# A nanobody against a HicB family antitoxin, mutation by mutation

We start with a nanobody of 121 residues, docked against a HicB family antitoxin from a type II toxin-antitoxin system of Peribacillus. Its three CDR loops gather around a target helix, while its framework lies against a neighboring strand and loop. Every structure here is computed, and whenever we speak of an effect on binding, we mean a prediction rather than a measurement.

The target, possibly one domain of the full protein: MPIYQFYALIEPRDDSFFVKFPDIESCFTEGTTLSEAVNLAEETLGVYLSFCEDERAEIPKASPLNQMEVIQGTSLVLVQVNTDHFKGRT

The starting nanobody: EVQLVESGGGLVQPGGSLRLSCAASGSISSIFAMAWYRQAPGKGRELVAGIIYNGRTNYADSVKGRFTISRDNAKNTLYLQMNSLRPEDTAVYYCAFTALDSDDRKFKKYWGQGTLVTVSS

Predicted structure:
């Protein structure tokens, strides 16, 4: 099954929320509300992992919660994606 | 070996414009993302703007409406158009590409050496 779970770190900004994945440096996005930021985090992760599968790249190893660094002023969210939802079935 | 080279930095007055370029040398394929970061003296490196392979972009709040990221996929070149520059934009600007390393099949981030942008009268 192409289902993955990674923690996202959501950093409030002046009028937006910046999202990054500690385990995937190139995986980031930004939303104007917290709700939008969470939705975009799912999309961004799915797009990245789908690209990894398409390119036959090694999938990054997801870190468990006890390895996540606590950063004051940020939110930590577990994001789950199914990469089938981000690519065609051809 | 992939190497990234930034250019276009320099001294400019407040309100001015600069266009940064970042060219990749060497064999490069399967680029997922390209981004500009900056680091001001005494501060950490921060994301300025990013663009992923499908064209979607992200910008730091401090540069929205003033900076535009773009790319030329045929040349593996990344650009940053910086308008309405302010003294707080003064920093070393670094480009970064996330691309597949064919040896271990992992996406890795490659960094340039940086180009200095100074906004001052």
């Amino acid at each position: 099954m192409p289902i993955y779970q990674f923690y996202a770190l959501i950093e409030p900004r002046d009028d937006s929320f910046f999202v990054k994945f500690p385990d995937i440096e190139s995986c980031f996005t930004e939303g104007t509300t917290l709700s939008e930021a969470v939705n975009l985090a799912e999309e961004t992760l799915g797009v990245y992992l789908s690209f990894c599968e398409d390119e036959r790249a090694e999938i990054p190893k997801a870190s468990p919660l006890n390895q996540m660094e606590v950063i004051q002023g940020t939110s930590l969210v577990l994001v789950q994606v199914n990469t089938d939802h981000f690519k065609g079935r051809t | 070996e992939v190497q990234l080279v930034e250019s276009g930095g320099g001294l400019v007055q407040p309100g001015g414009s600069l266009r940064l370029s970042c060219a990749a040398s060497g064999s490069i394929s399967s680029i997922f993302a390209m981004a500009w970061y900056r680091q001001a003296p005494g501060k950490g490196r921060e994301l300025v703007a990013g663009i992923i392979y499908n064209g979607r972009t992200n910008y730091a709040d401090s540069v929205k409406g003033r900076f535009t990221i773009s790319r030329d996929n045929a040349k593996n070149t990344l650009y940053l158009q910086m308008n309405s520059l302010r003294p707080e934009d003064t920093a070393v600007y670094y480009c970064a590409f996330t691309a597949l390393d064919s040896d271990d099949r992992k996406f890795k981030k490659y960094w340039g050496q940086g180009t200095l942008v100074t906004v001052s009268s």

Numbering runs sequentially along each chain, without an antibody scheme. The target helix offers a hydrophobic patch of V47, Y48 and F51, covered by the nanobody's F32 in CDR1, Y53 in CDR2 and F107 in CDR3. Around it, the nanobody's R56, K64 and K106 form salt bridges with the target's E43, E30 and E58, respectively. Each candidate mutates the incumbent, our best design so far, and is compared with it.

## S30K

Computed binding stays about level with S30K. In CDR1, the serine touches the target's E55 and hydrogen-bonds to it; lysine keeps the touch and forms a salt bridge instead. Elsewhere, the nanobody's R56 loses its hydrogen bond to the target's T44. Trading one polar partner for another seems to buy little, perhaps because water competes for both. We keep serine.

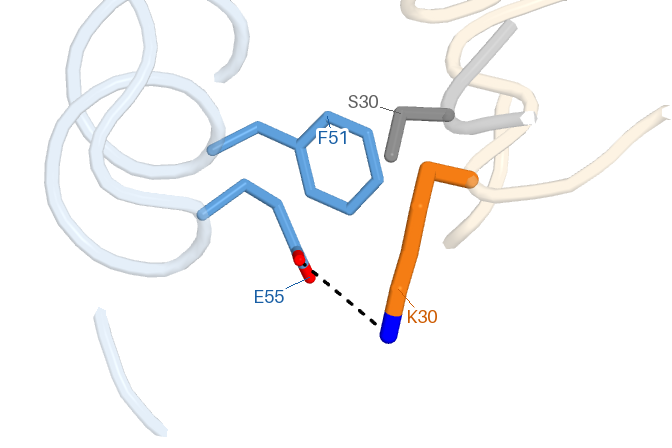
S30K beside the target's F51 and E55, with the old side chain in gray, the new one in orange and target residues in blue. The close-ups each come from a single predicted structure, whose polar contacts are dashed; some don't hold up in repeat predictions, and the text doesn't count them.

## F32I

F32I also scores about even with the incumbent. Phenylalanine spans the target's S26, V47, Y48 and F51, whereas isoleucine reaches only Y48 and F51. CDR2 may make up the difference: its I52 now meets the target's F28, and its Y53 and N54 make new contacts with the target's V47. However, the nanobody's L47 leaves the target's F28, and its R56 lets go of the target's T44. A smaller hydrophobic residue appears tolerable here, but phenylalanine stays.

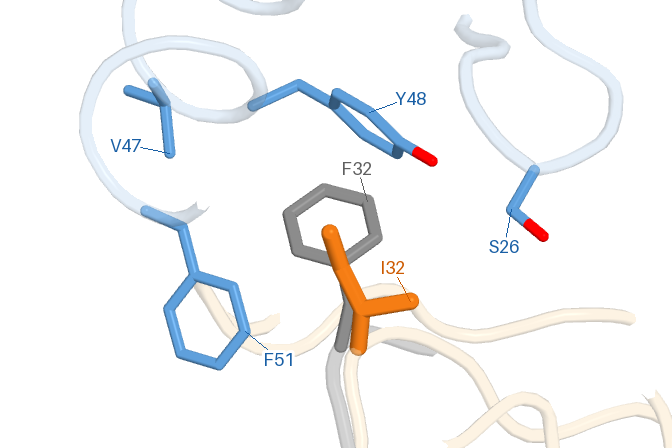
F32I with the target's S26, V47, Y48 and F51.

## I31K/F32L

The pair I31K/F32L is inferior by the score. In the incumbent, the nanobody's I31 only grazes the target's F51, while its F32 covers the hydrophobic patch. The candidate cannot be placed reliably on the target, so we have no new contacts to read. A charge beside the patch could be responsible, as could the loss of the ring, and we cannot separate them. Neither mutation is kept.

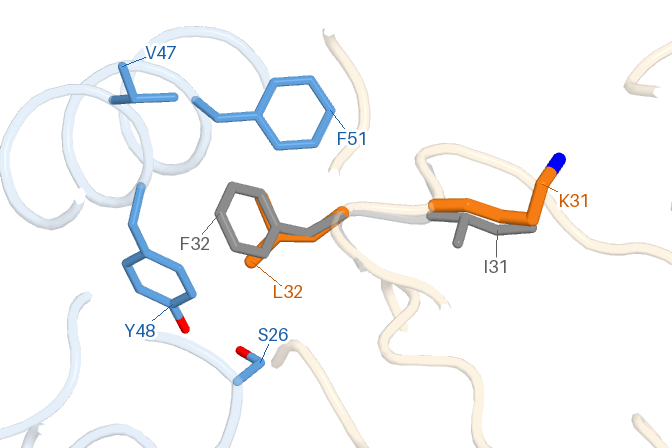
I31K/F32L near the target's S26, V47, Y48 and F51.

## F107L/K109T

With F107L/K109T, the modelled interface improves. In CDR3, phenylalanine lies against the target's F51, C52, E55 and A57. Leucine sits instead against the target's Y48 and F51, and its backbone hydrogen-bonds to the target's S26. At position 109, lysine's contact with the target's E25 gives way to a threonine that just brushes the target's S26 and F28.

The whole pose shifts. The nanobody's Y37 takes over from its L47 on the target's F28, while its F32 and R56 lose the target's S26 and T44, respectively. Leucine may let the loop settle more comfortably against the aromatic patch, but the credit belongs to the pair. Both mutations enter the incumbent.

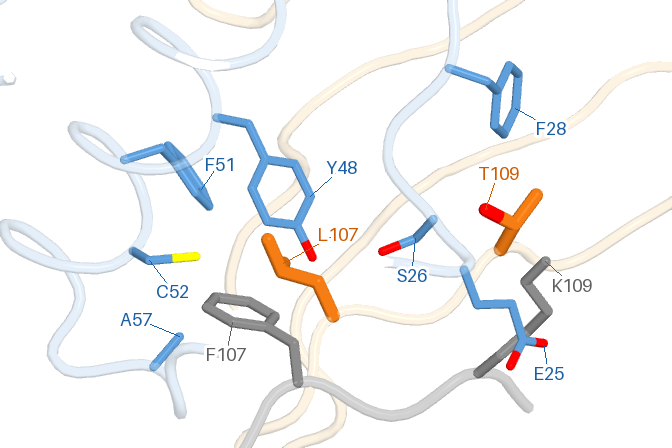
F107L/K109T among the target's E25, S26, F28, Y48, F51, C52 and A57.

## L100I

Computed binding goes down with L100I. This CDR3 leucine rests on the target's A57, and isoleucine adds the target's F51 and E55. So we have broader contact and a poorer result, which the contacts do not explain. One possibility is that branching close to the backbone suits this loop badly. Leucine remains.

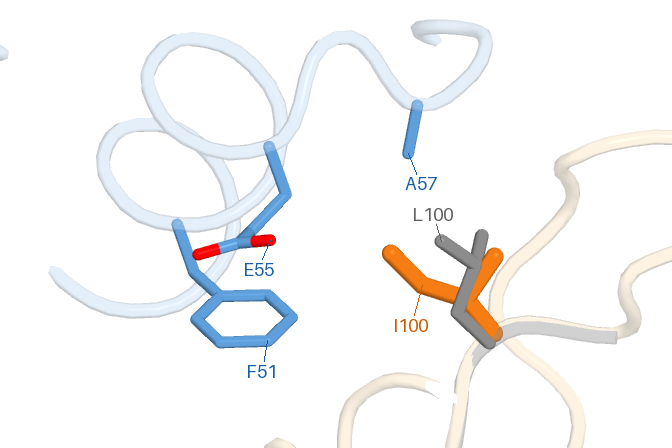
L100I against the target's F51, E55 and A57.

## F32H

The modelled interface deteriorates with F32H. Histidine touches the same target residues as phenylalanine does in the incumbent: V47, Y48 and F51. What differs is the chemistry. Its ring nitrogens favor water or hydrogen-bond partners, and burying them against a hydrophobic surface is probably costly. We stay with phenylalanine.

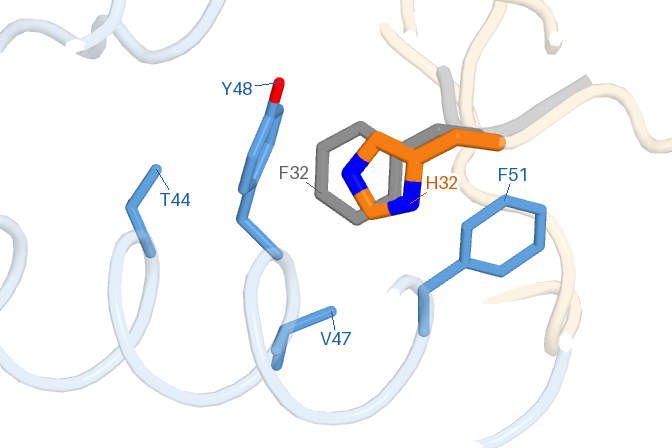
F32H alongside the target's T44, V47, Y48 and F51.

## L107Q

L107Q is inferior by the score. Leucine nestles against the target's Y48 and F51, with a backbone hydrogen bond to the target's S26; with glutamine, no dependable arrangement of the complex emerges. Glutamine is of broadly similar size but ends in a polar amide, so we infer that this position needs a nonpolar surface. The incumbent keeps leucine.

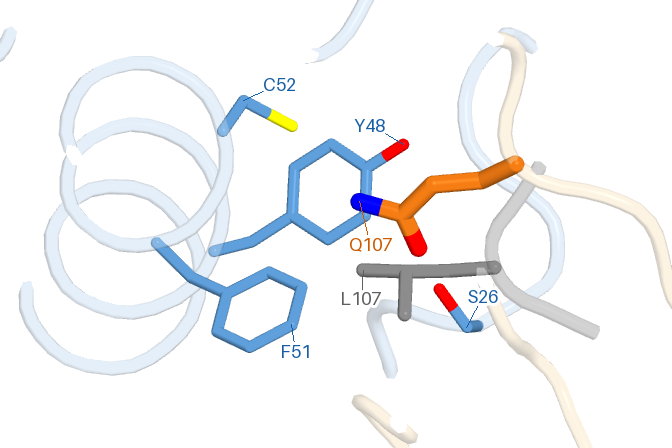
L107Q near the target's S26, Y48, F51 and C52.

## R105G/L107F

When we combine R105G/L107F, computed binding goes down. The nanobody's R105 hydrogen-bonds to the backbone of the target's E55 and R56, and glycine loses those bonds, keeping only the backbone-to-backbone link with the target's E58. Phenylalanine at 107 returns to the target's F51, C52, E55 and A57, giving up the target's Y48 and S26.

The pose shifts again, bringing the nanobody's L47 and T98 onto the target's F28 and S26, respectively. Lost hydrogen bonds, a floppier loop or the returning ring could each contribute. We discard both mutations.

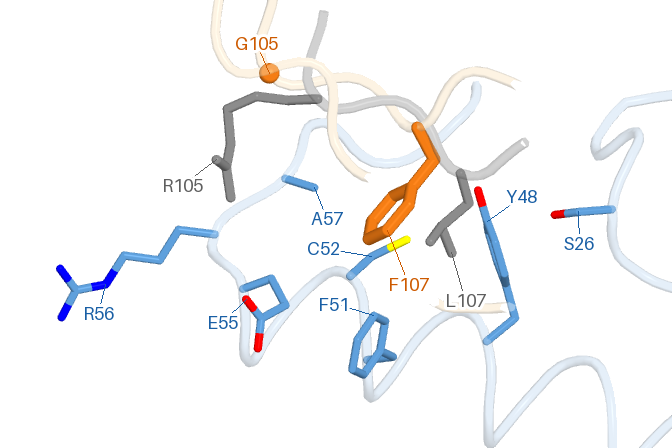
R105G/L107F with the target's S26, Y48, F51, C52, E55, R56 and A57.

## F32N

F32N makes the modelled interface deteriorate. Of the target's V47, Y48 and F51, asparagine retains only F51. The nanobody's I52 picks up the target's V47, and its T98 the target's S26, but apparently without compensating. Isoleucine was tolerated here on the starting design, while histidine and asparagine both fall short, suggesting that hydrophobicity matters more than having a ring. Phenylalanine stays.

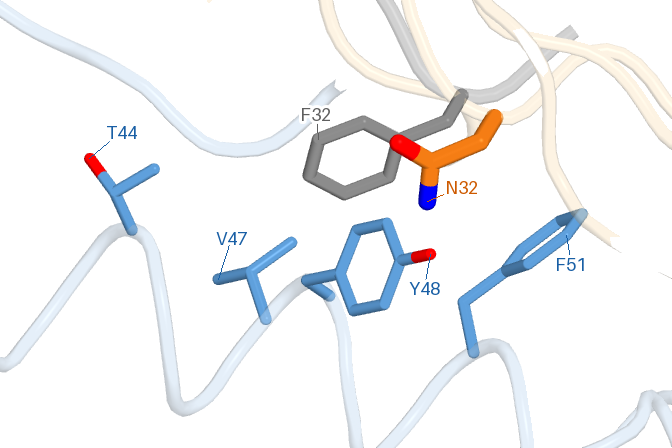
F32N facing the target's T44, V47, Y48 and F51.

## R56F

R56F leaves computed binding essentially unchanged. The CDR2 arginine forms a salt bridge with the target's E43, while phenylalanine makes only glancing contact with the target's E43 and R89. In this incumbent, then, the salt bridge seems dispensable. With nothing gained, we retain arginine.

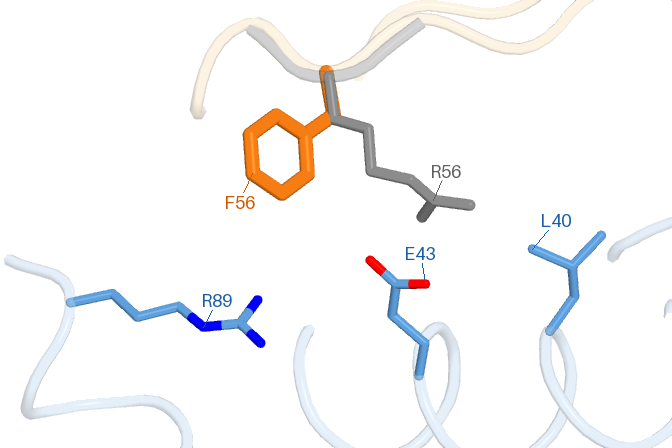
R56F by the target's L40, E43 and R89.

## Y53I

Y53I is superior by the score, and by a wide margin. Tyrosine lies on the target's V47 and F51, and isoleucine here rests on F51 alone, so look at its neighbors. In CDR2, N54 now meets the target's V47, and the nanobody's R56 lies against the target's L40. In the framework, L47 replaces Y37 on the target's F28. A compact hydrophobic side chain plausibly lets the rest of CDR2 seat better on the helix. Isoleucine joins the incumbent.

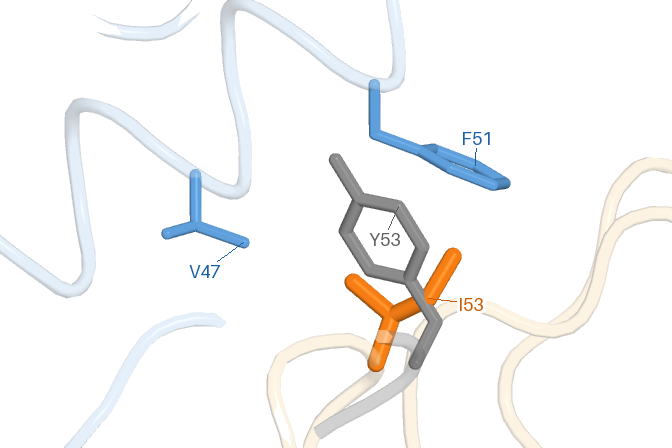
Y53I against the target's V47 and F51.

## I31L/R56N

Computed binding goes down sharply with I31L/R56N. At position 31, leucine skims the target's F51 just as isoleucine does. At 56, asparagine gives up contact with the target's L40 and replaces the salt bridge to the target's E43 with a hydrogen bond. The nanobody's N58 gains the target's T29, but its D61 loses a hydrogen bond to the backbone of the target's D15. The contacts point toward position 56, though the pairing prevents a firm assignment. Neither mutation goes forward.

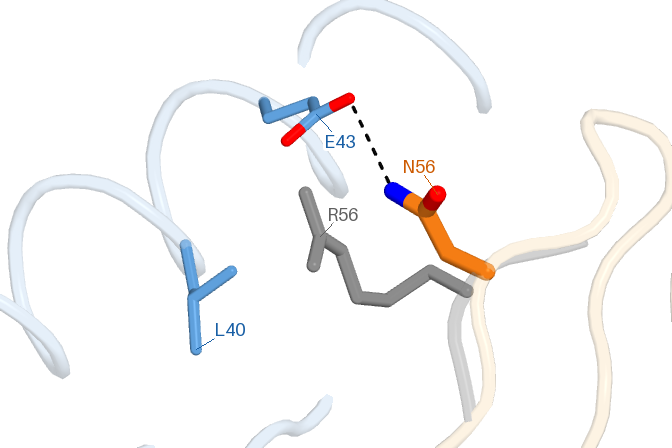
The R56N mutation with the target's L40 and E43.

## S102R

The modelled interface holds steady with S102R. This CDR3 serine has no consistent contact with the target, and arginine only just reaches the target's E55. A positive charge near an acidic residue evidently need not become a useful salt bridge. Serine stays.

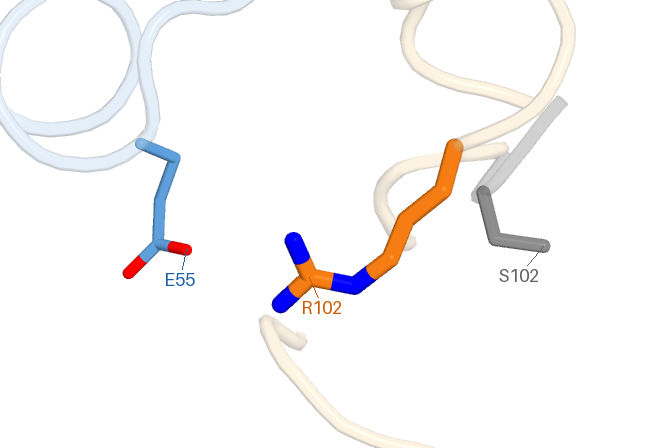
S102R near the target's E55.

## I53Y/L107I

I53Y/L107I is far inferior by the score. Tyrosine regains the target's V47 alongside F51, but the nanobody's N54, R56 and N58 lose the target's V47, L40 and E30, respectively, and its Y37 returns to the target's F28. Isoleucine at 107 keeps leucine's partners, the target's Y48 and F51, and adds the target's A57. Since Y53I alone brought a large gain, its reversal probably explains much of this loss, leaving L107I unresolved. The incumbent stands.

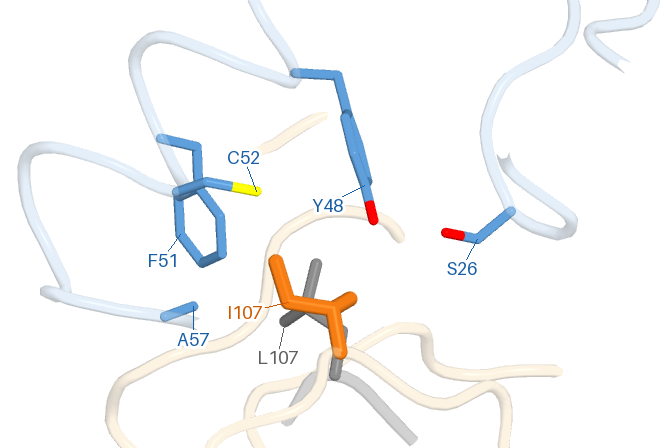
The L107I mutation among the target's S26, Y48, F51, C52 and A57.

## I53N

With I53N, the modelled interface deteriorates severely. Isoleucine sits firmly on the target's F51, whereas asparagine hardly reaches the target's V47 or F51. The nanobody's R56 regains its hydrogen bond to the target's T44, but its N58 loses the target's E30, and its D61 the backbone bond to the target's D15. So being smaller than tyrosine is not enough: this position seems to need a side chain both compact and hydrophobic. We keep isoleucine.

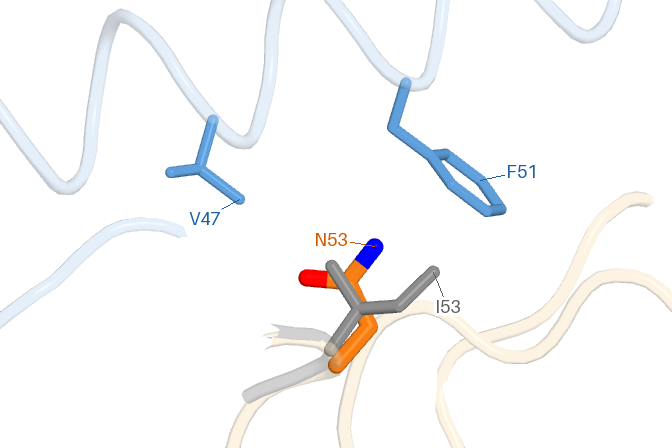
I53N beside the target's V47 and F51.

## T98F

Computed binding goes up with T98F. Near the base of CDR3, threonine touches only the target's S26, while phenylalanine spreads across the target's E25, S26 and F28. The nanobody's F32 also gains the target's S26 and C27, and its N58 the target's T29. The ring likely fills space that threonine leaves open, pairing with an aromatic target residue and tightening the packing nearby. This candidate becomes the incumbent.

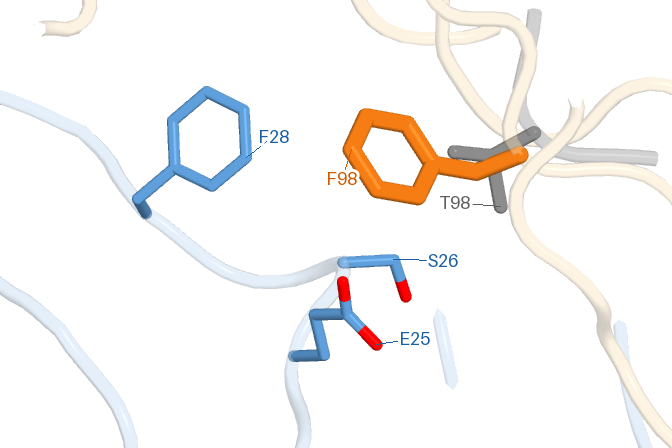
T98F against the target's E25, S26 and F28.

## L100K

By the score, L100K is on a par with the incumbent. Lysine keeps leucine's contact with the target's A57 and also touches the target's E55, without forming a salt bridge. Meanwhile, the nanobody's R105 loses its hydrogen bond to the backbone of the target's E55. Lysine's flexible hydrocarbon stem may stand in for leucine in a way that isoleucine, branched near the backbone, cannot. Leucine is retained.

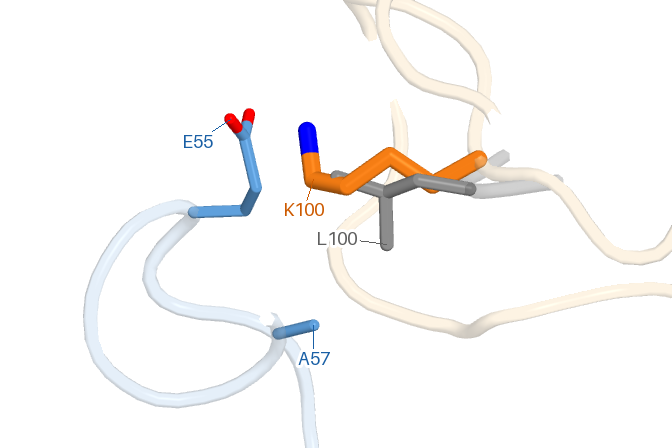
L100K next to the target's E55 and A57.

## R56Y

R56Y sends computed binding down steeply. Tyrosine keeps contact with the target's L40 and lies against the target's E43, but a hydrogen bond replaces the salt bridge. The nanobody's D61 also moves away from the target's D15, losing both a contact and a clash of like charges.

Recall that phenylalanine was tolerated at 56, so the missing charge cannot be a general explanation. That candidate came before Y53I, however, and arginine may matter more now that it also lies on the target's L40. Arginine stays.

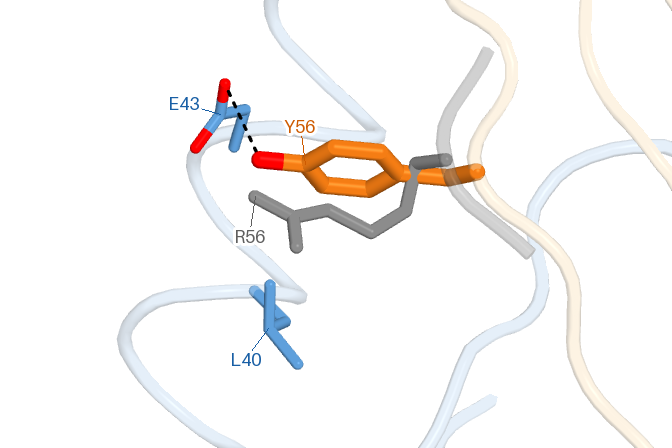
R56Y with the target's L40 and E43.

## F98I

The modelled interface deteriorates greatly with F98I. Phenylalanine covers the target's E25, S26 and F28, while isoleucine, like the original threonine, reaches only S26. The nanobody's F32 loses the target's S26 and C27, and its L47 the target's F18, against a new hydrogen bond from its N54 to the target's E43. Hydrophobicity alone seems insufficient here; the ring's reach and flat face probably count. We keep phenylalanine.

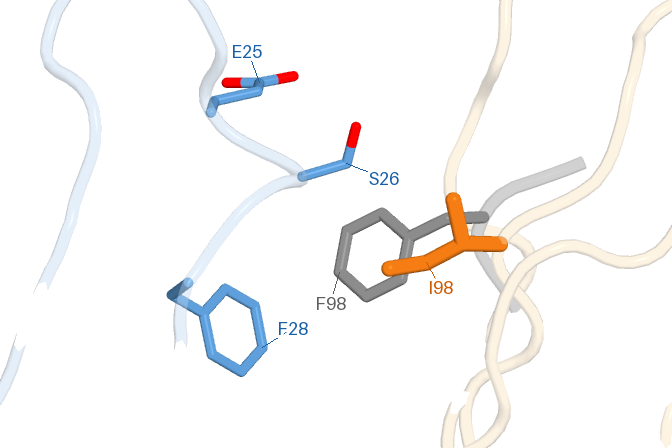
F98I by the target's E25, S26 and F28.

## The design with Y53I/T98F/F107L/K109T

The best design carries Y53I/T98F/F107L/K109T. It is far superior to the start by the score, and its interface is predicted with confidence.

Its sequence: EVQLVESGGGLVQPGGSLRLSCAASGSISSIFAMAWYRQAPGKGRELVAGIIINGRTNYADSVKGRFTISRDNAKNTLYLQMNSLRPEDTAVYYCAFFALDSDDRKLKTYWGQGTLVTVSS

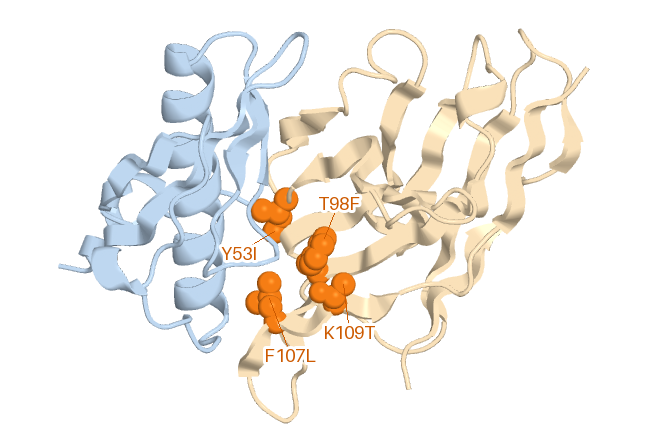
The whole final complex, with the target in pale blue, the nanobody in pale orange and the side chains that differ from the start as orange spheres.

So what does this target want? The predictions favor hydrophobic cover for the target's V47, Y48 and F51, supplied by the nanobody's F32, I53 and L107. They favor a compact nonpolar side chain at 53, and a large aromatic one at 98 to span the target's E25, S26 and F28. Leucine at 107 arrives together with T109, which in the final model hydrogen-bonds to the target's E25, so their separate shares remain unknown.

Around that core, the predictions favor keeping the nanobody's R56 on the target's L40 and E43. The final model also retains backbone hydrogen bonds from the nanobody's R105, and salt bridges from its K64 and K106 to the target's E30 and E58, though none of these residues is mutated alone. Extra positive charge at nanobody positions 30, 100 or 102 brings no computed gain. What the predictions warn against are polar side chains at 32, 53 and 107, tyrosine at 53 or 56, and isoleucine at 98 or 100.